Q: The target is the imidazole glycerol phosphate synthase subunit HisH from Alphaproteobacteria.

Target sequence: MKIALIDYGSGNLQSAYKALELAGSYKKSKIFLTSKSKDLLKIDKIVLPGVGTFADCMKGLKSLPGMIDTLNEIVLQKKKPFLGICVGMQLLASEGKEKGNHKGLGWIAGKVIKIKKNKKKKVPHMGWNTVKVISKHPILKKKKFESYFVHSYNFICRDKKNILATCDYQQNITAIIGKENIIGTQFHPEKSQKVGLEILKNFICWTY

Starting minibinder: SAVEELRERKDTMDPQEWQAAMRAELGRLEDLAEDAETDEEAQRKIDELFEVLDEWVEVQLAREAAQ

Computed backbone of the complex, before any changes:
């Protein structure tokens, strides 16, 4: 099995690469770190990581010749399994409100808006927190687990059916989104130890 | 640094004590990021925090591969 990990200049790719490589090792899966859209034509699954701002990540992705068009073809038309991580999940939205208003990929209707600050809960939402699964999905074997979060913006889905899991931070945080072959996690499975590795293994094994 | 000292002791400390110490260092960096006065300062602390998380995962992956 061939899995593309998209390098569009977001940084912090090595831990995602190593975690995917381990998660796929017993299935003889190969992880391809690539910034070239042509490399996606021969792959089975796609992982889009992301750290930093929504705006910077969209700018990086747009700078890669043919990448967005190829992603649209492979993910939306050919239905290849897709995983977005942290900002990589947020880019799936219609728009993001970080550093202005920016159009996202538009694959899962919604908007990415700043987490509400209050006296008890600071921004960014940072640290281990409980993920509660609210909708069945083949990659989600446990109903409740701990994962590592570090983010200042929250994905507000237009259609609540796309919310697969939530996290409480004195407001409802969208922890996992899904639509057909597309999945996204707000937390970092590559940094969430055994639980995160299990999620990555389940994604690699997922037949859509 | 504390993370470098913990890295050097990964094979000689009790594994649960080592993990508790790594978790404590992570918490310290989280507090520093929360107390940051600017977005740029906060981001620098988050970058340090990612290095700690990535090193922690790397040690655990190496331990599992040795089994």
């Amino acid at each position: 099995m061939k899995i593309a990990l998209i390098d569009y200049g977001s940084g912090n790719l090595q831990s995602a690469y190593k975690a995917l490589e381990l998660a796929g090792s017993y299935k003889k899966s190969k992880i391809f770190l690539t910034s070239k859209s042509k490399d996606l034509l021969k792959i089975d699954k796609i992982v889009l990581p992301g750290v930093g701002t929504f705006a910077d990540c969209m700018k990086g992705l747009k700078s890669l010749p043919g990448m967005i068009d190829t992603l649209n073809e492979i993910v939306l038309q050919k239905k290849k399994p897709f995983l977005g991580i942290c900002v990589g999940m947020q880019l799936l939205a219609s728009e993001g409100k970080e550093k202005g208003n920016h159009k996202g990929l538009g694959w899962i209707a919604g908007k990415v808006i700043k987490i509400k600050k209050n006296k008890k809960k600071k921004v960014p939402h940072m640290g281990w927190n409980t993920v509660k699964v609210i909708s069945k999905h083949p990659i989600l074997k446990k109903k409740k687990f701990e994962s590592y979060f570090v983010h200042s913006y929250n994905f507000i889905c237009r259609d609540k059916k796309n919310i697969l899991a939530t996290c409480d931070y004195q407001q409802n945080i969208t922890a996992i989104i899904g639509k057909e072959n597309i999945i996204g996690t707000q937390f970092h499975p590559e940094k969430s130890q055994k639980v995160g590795l299990e999620i990555l293994k389940n994604f690699i094994c997922w037949t859509y | 640094s504390a993370v470098e000292e913990l890295r050097e002791r990964k094979d000689t400390m009790d594994p649960q004590e080592w993990q508790a110490a790594m978790r404590a260092e992570l918490g310290r960096l989280e507090d520093l990021a929360e107390d940051a006065e600017t977005d740029e300062e906060a981001q620098r602390k988050i970058d340090e925090l990612f290095e700690v998380l990535d090193e922690w995962v790397e040690v655990q992956l190496a331990r599992e591969a040795a089994q």

All structures and binding outcomes here are computed predictions, not measurements.

In the first round, does E30H+D35E reduce binding to the target?

A: Yes, predicted binding falls sharply. In the starting design, binder E30 rests against target M126 and Y148 and hydrogen-bonds to the tyrosine, while binder D35 only grazes target K122. The variant has no reliable pose, so neither swap can be singled out. The starting design remains the current lead.

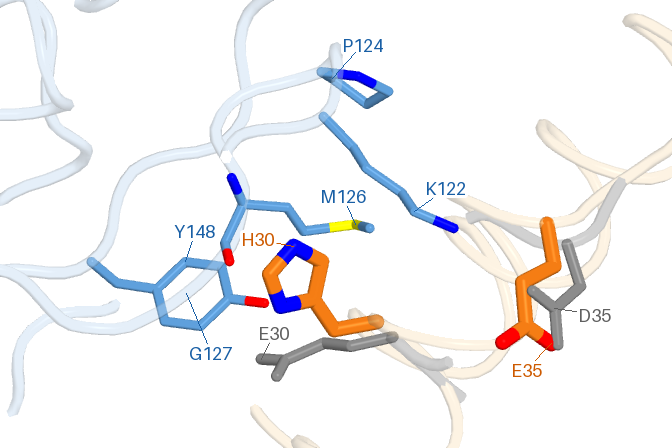
E30H+D35E laid onto the earlier pose near target K122, M126 and Y148, with old side chains gray, new ones orange and target residues blue. Throughout, dashed lines are the polar contacts of just the one model drawn; the text follows the consensus of the predictions, so the two can differ.

Q: Does E30F+I46L strengthen or weaken the complex?

A: It is predicted to weaken it greatly, and again no trustworthy pose emerges. A ring may fit poorly at binder position 30, though the other swap also alters an interface residue, I46, which lies against target V150.

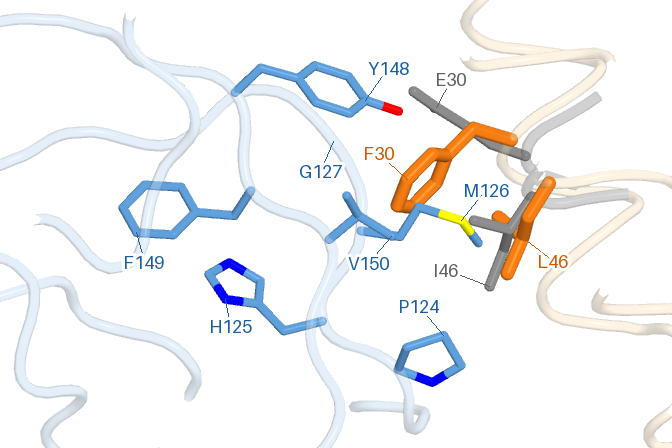
E30F+I46L laid onto the earlier pose near target M126, Y148 and V150.

Q: Describe how E30I+F50Q binds compared with the current lead.

A: About equally well in the model, so the lead stays. Binder I30 keeps target M126 but cannot hydrogen-bond to Y148. Binder Q50 only skims the patch where F50 met target V51, V150 and K191. New contacts from binder R23 and L53 to target W128 may compensate.

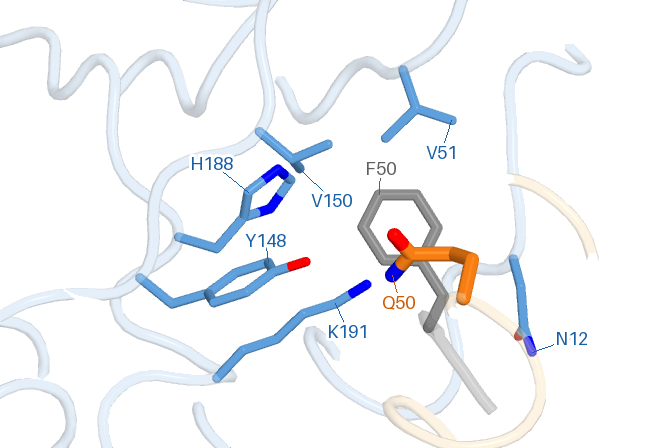
F50Q beside target V51, Y148, V150 and K191.

Q: Can F50Y+E51Q out-bind the current lead?

A: No, it is predicted to fall short. Binder Y50 touches the same target residues as F50, and position 51 has no lasting contact either way. Elsewhere, binder L26, I46 and L49 lose contacts while W56 and L61 gain some, leaving the cause unclear.

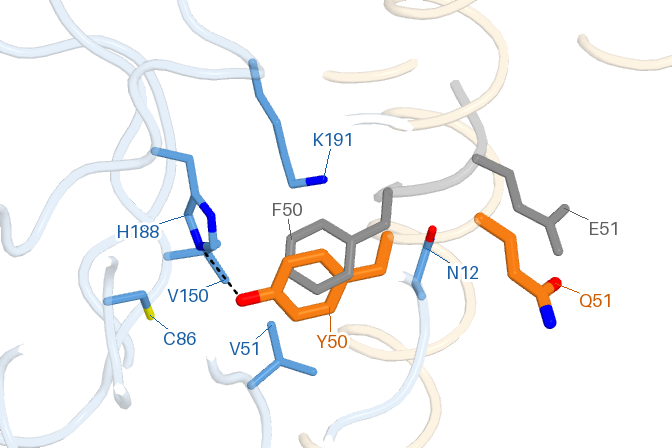
F50Y+E51Q with target V51, V150, H188 and K191.

Q: Does E30Q+R63K reduce binding?

A: Yes, the model has it binding less well. Binder Q30 still touches target M126 and hydrogen-bonds to Y148, but packs less against that ring. Binder position 63 stays off the target. Keeping the hydrogen bond appears not to be enough.

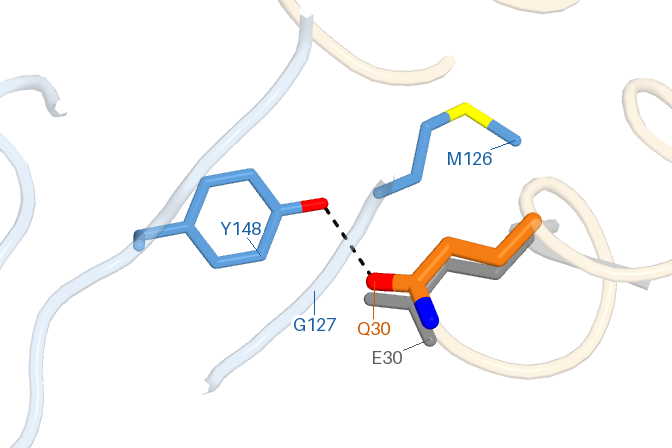
E30Q beside target M126 and Y148.

Q: Does E30D strengthen or weaken the complex?

A: It weakens the predicted complex. The binder settles into a different pose, with D30 hydrogen-bonding to target S152. Aspartate has the same charge as glutamate but is a carbon shorter, so it may lack the reach for target M126 and Y148.

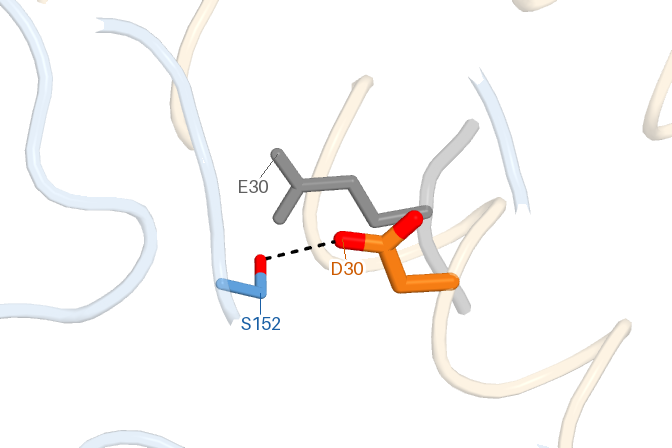
E30D near target S152, with the old binder laid onto the new pose.

Q: How does E34Q bind compared with the current lead?

A: More tightly, by prediction, and it becomes the current lead. In the binder's second helix, Q34 keeps the contacts E34 had with target K122 and M126 and adds a hydrogen bond to the backbone of target P124. An amide can donate to a backbone carbonyl, which a charged carboxylate cannot, and that probably explains the gain.

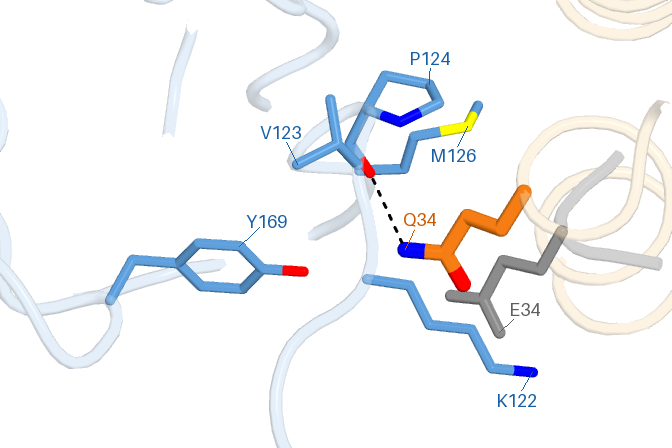
E34Q beside target K122, P124 and M126.

Q: Can E30W+Q34F+D35N out-bind the current lead?

A: No, it falls far short in the prediction and has no dependable pose. The swaps remove the groups that hydrogen-bond to target Y148 and P124, and the charge that pairs binder D35 with target K122. The large rings may also crowd the loop around target M126.

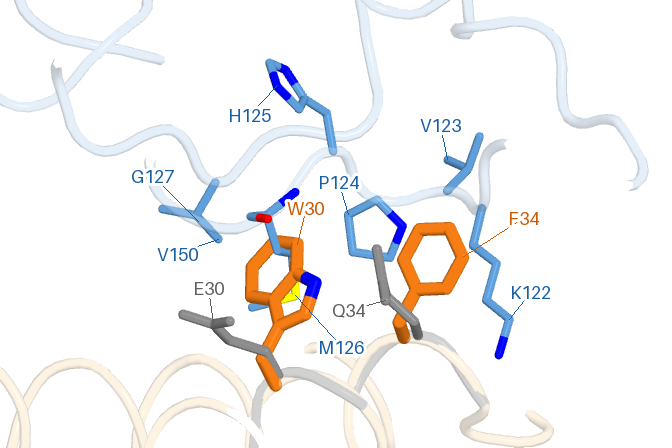
E30W+Q34F laid onto the earlier pose near target K122, P124 and M126.

Q: Does F50Y+Q60F reduce binding?

A: No, it increases predicted binding, and both swaps enter the lead. In the binder's third helix, Y50 keeps target V51, V150 and K191 and now hydrogen-bonds to H188. Where binder Q60 only brushed target Q193, F60 lies against Q193, K194 and L197, whose carbon chains suit a ring. Since F50Y lost ground when paired with E51Q, F60 may be the main contributor, but neither swap is tested alone.

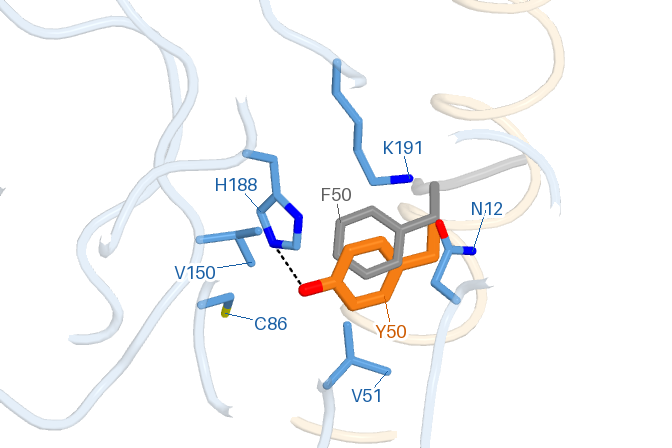
F50Y among target V51, V150, H188 and K191.

Q: Does E30R+A42Q+L49H strengthen or weaken the complex?

A: It strengthens the modelled complex, and all three swaps carry forward. Binder R30 keeps target M126 but gives up Y148. Binder H49 takes over the hydrogen bond to that tyrosine, which leucine could not make, and packs against both residues. Binder Q42 reaches target P124, unlike the small alanine, and binder D39 gains a salt bridge to target K99. The credit cannot be divided.

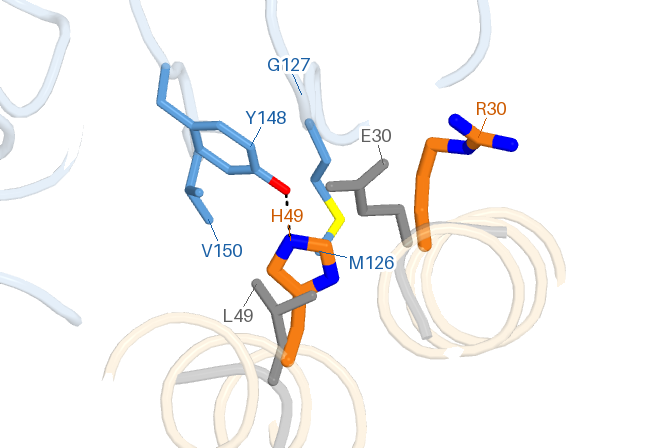
L49H+E30R beside target M126 and Y148.

Q: Describe how H49F+D54E+E64D binds relative to the current lead.

A: It is expected to bind more weakly, so the lead stands. Binder F49 adds contact with target V150 but cannot hydrogen-bond to Y148. The shorter D64 largely withdraws from target K194 and L197. Binder E54 keeps its salt bridge to target K191 and adds backbone hydrogen bonds at Q14 and S15, apparently without offsetting the losses.

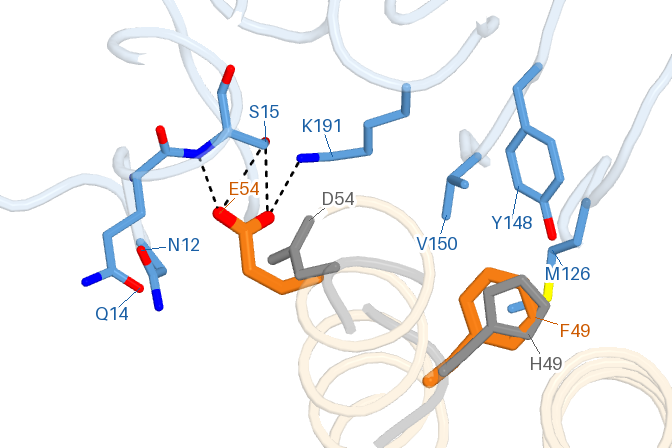
D54E+H49F with target S15, M126, Y148 and K191.

Q: Can E51Q+A65L out-bind the current lead?

A: No, the prediction is roughly a tie, and the lead is kept. Binder position 51 remains out of contact, and L65 only grazes target L22, as alanine did. The larger side chain seems to find little to cover.

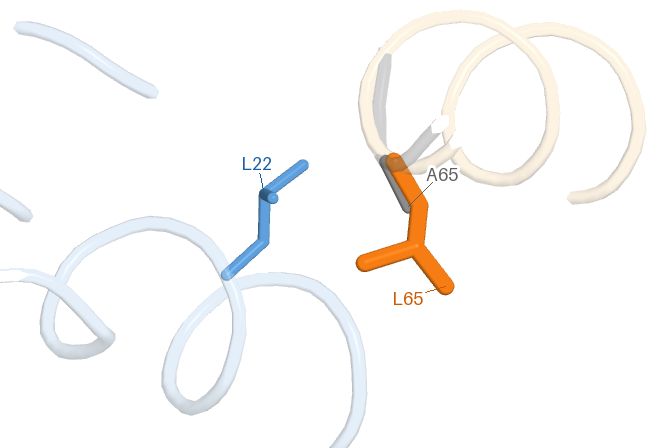
A65L near target L22.

Q: Does E17D+D35N+E51Q reduce binding?

A: No, predicted binding holds, and the lead is unchanged. Binder N35 trades the salt bridge with target K122 for a hydrogen bond, which suggests that the charge is dispensable. Binder positions 17 and 51 make no steady contact.

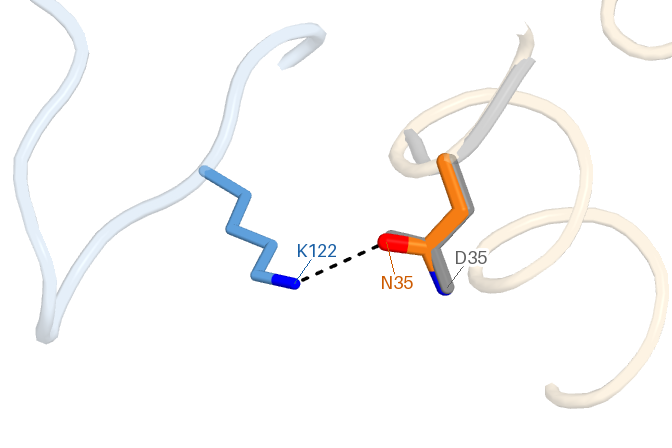
D35N beside target K122.

Q: Does R9G+E17D+E55L strengthen or weaken the complex?

A: It is computed to strengthen it, making this the current lead. None of these binder positions steadily touches the target, before or after. Binder I46 gains target M126, while E58 loses its salt bridge to target K18 and E64 loses target K194. The contacts do not explain the gain.

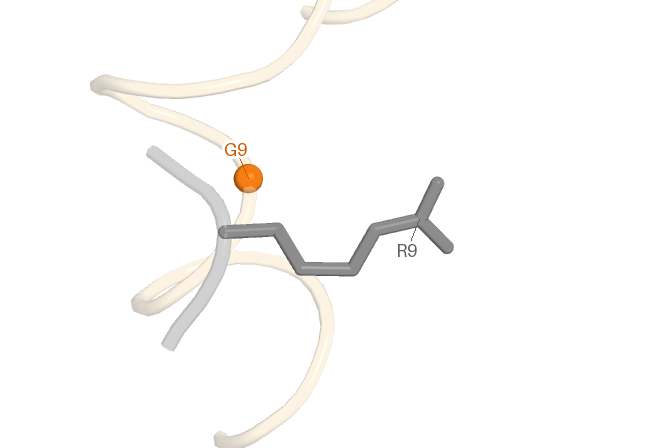
R9G, with no target residue close enough to be drawn.

Q: How does I46V bind compared with the current lead?

A: Much the same in the model, so I46 stays. The smaller valine keeps target M126 but loses P124, as does binder A33. This spot seems to tolerate slightly less hydrophobic bulk.

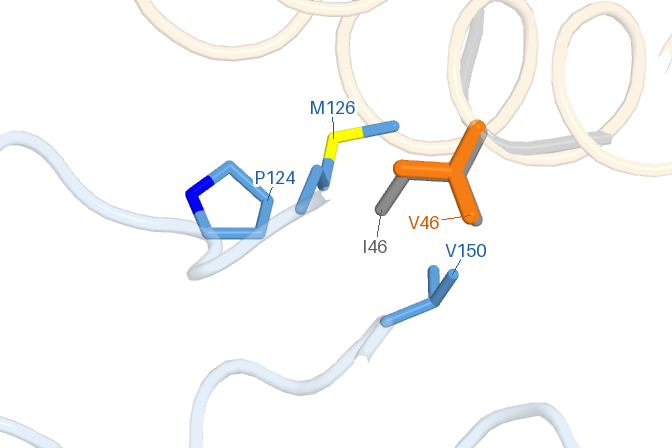
I46V beside target P124, M126 and V150.

Q: Can L53W+D54Y+L61M out-bind the current lead?

A: No, its predicted binding is far weaker. Binder Y54 loses the salt bridge to target K191 and the hydrogen bond to S15. Binder M61 keeps target A19 but loses K18 and L197. Binder W53 adds target W128 and a backbone hydrogen bond to K191, yet binder Y50 loses packing on target V51 and H188. The added bulk may unseat the helix.

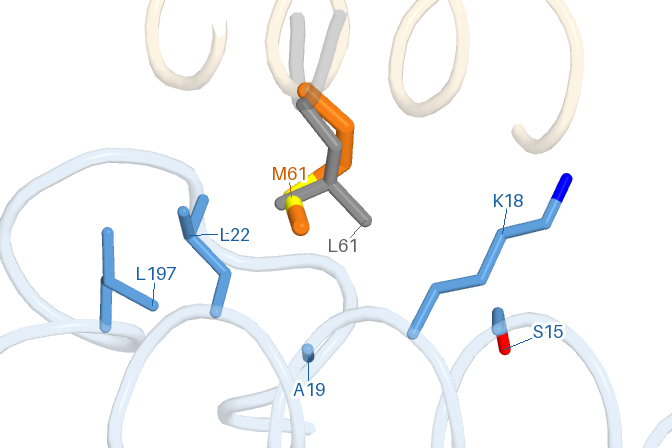
L61M near target K18, A19 and L197.

Q: Does D35N+D39S+E64Y reduce binding?

A: No, modelled binding stays about level, and the swaps are not kept. The binder loses its salt bridges to target K122 and K99, while Y64 adds target L22 to the existing L197 contact. Either those bridges matter little or the ring makes up for them.

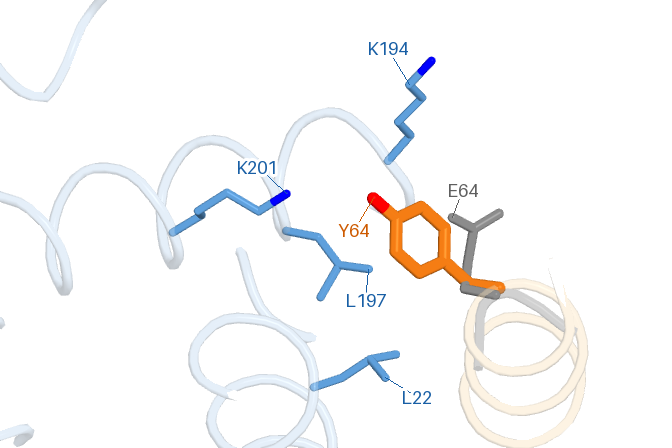
E64Y near target L22, K194 and L197.

Q: Does Q42F+F60L strengthen or weaken the complex?

A: It weakens it severely in the prediction. Binder F42 touches target P124 as glutamine did, although binder I46 loses that contact. Binder L60 keeps only target Q193, giving up K194 and L197. Losing the ring at 60 is a plausible cause, but the swaps are not separated.

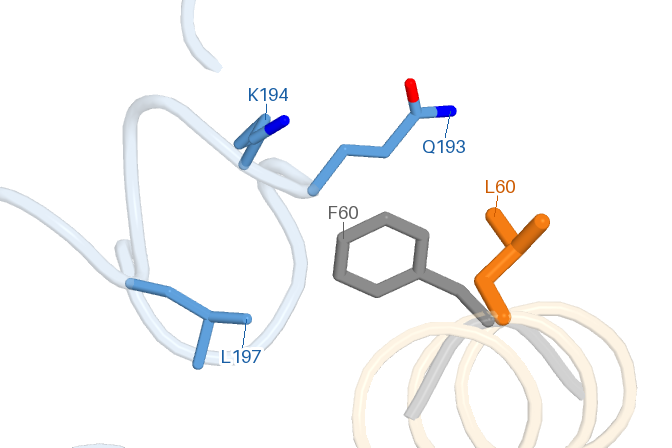
F60L beside target Q193, K194 and L197.

Q: Which design is best overall?

A: The lead from round 14, carrying R9G+E17D+E30R+E34Q+A42Q+L49H+F50Y+E55L+Q60F. It is predicted to bind far better than the start, with a confidently modelled interface.

Final sequence: SAVEELREGKDTMDPQDWQAAMRAELGRLRDLAQDAETDEEQQRKIDEHYEVLDLWVEVFLAREAAQ

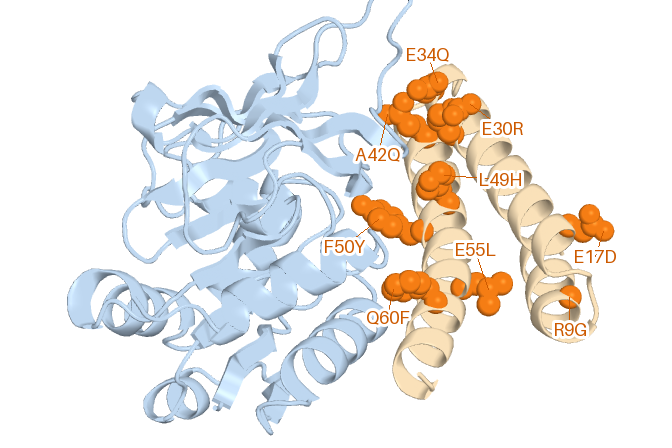
The final complex, with the target pale blue, the binder pale orange and side chains that differ from the start as orange spheres.

Q: What does this target want from a binder?

A: Along the target loop from K122 to M126, the predictions favor an amide at binder position 34 to bond with the P124 backbone, the only gain traced to a single swap. They also favor a long, flexible residue such as arginine at binder 30 and a branched hydrophobic one at 46.

In the middle, the favored designs have binder H49 bonding to target Y148, Y50 reaching target H188, L53 lying against target Y148 and K191, and an acid at 54 pairing with that lysine. At the far end, they have an aromatic ring at binder 60 over target Q193, K194 and L197, with L61 against target K18, A19 and L197.

The predictions argue against aspartate at binder 30. On the evidence of combined swaps only, they also disfavor rings at 30, large aromatics at 53 and 54 together, and replacing the ring at 60 with leucine.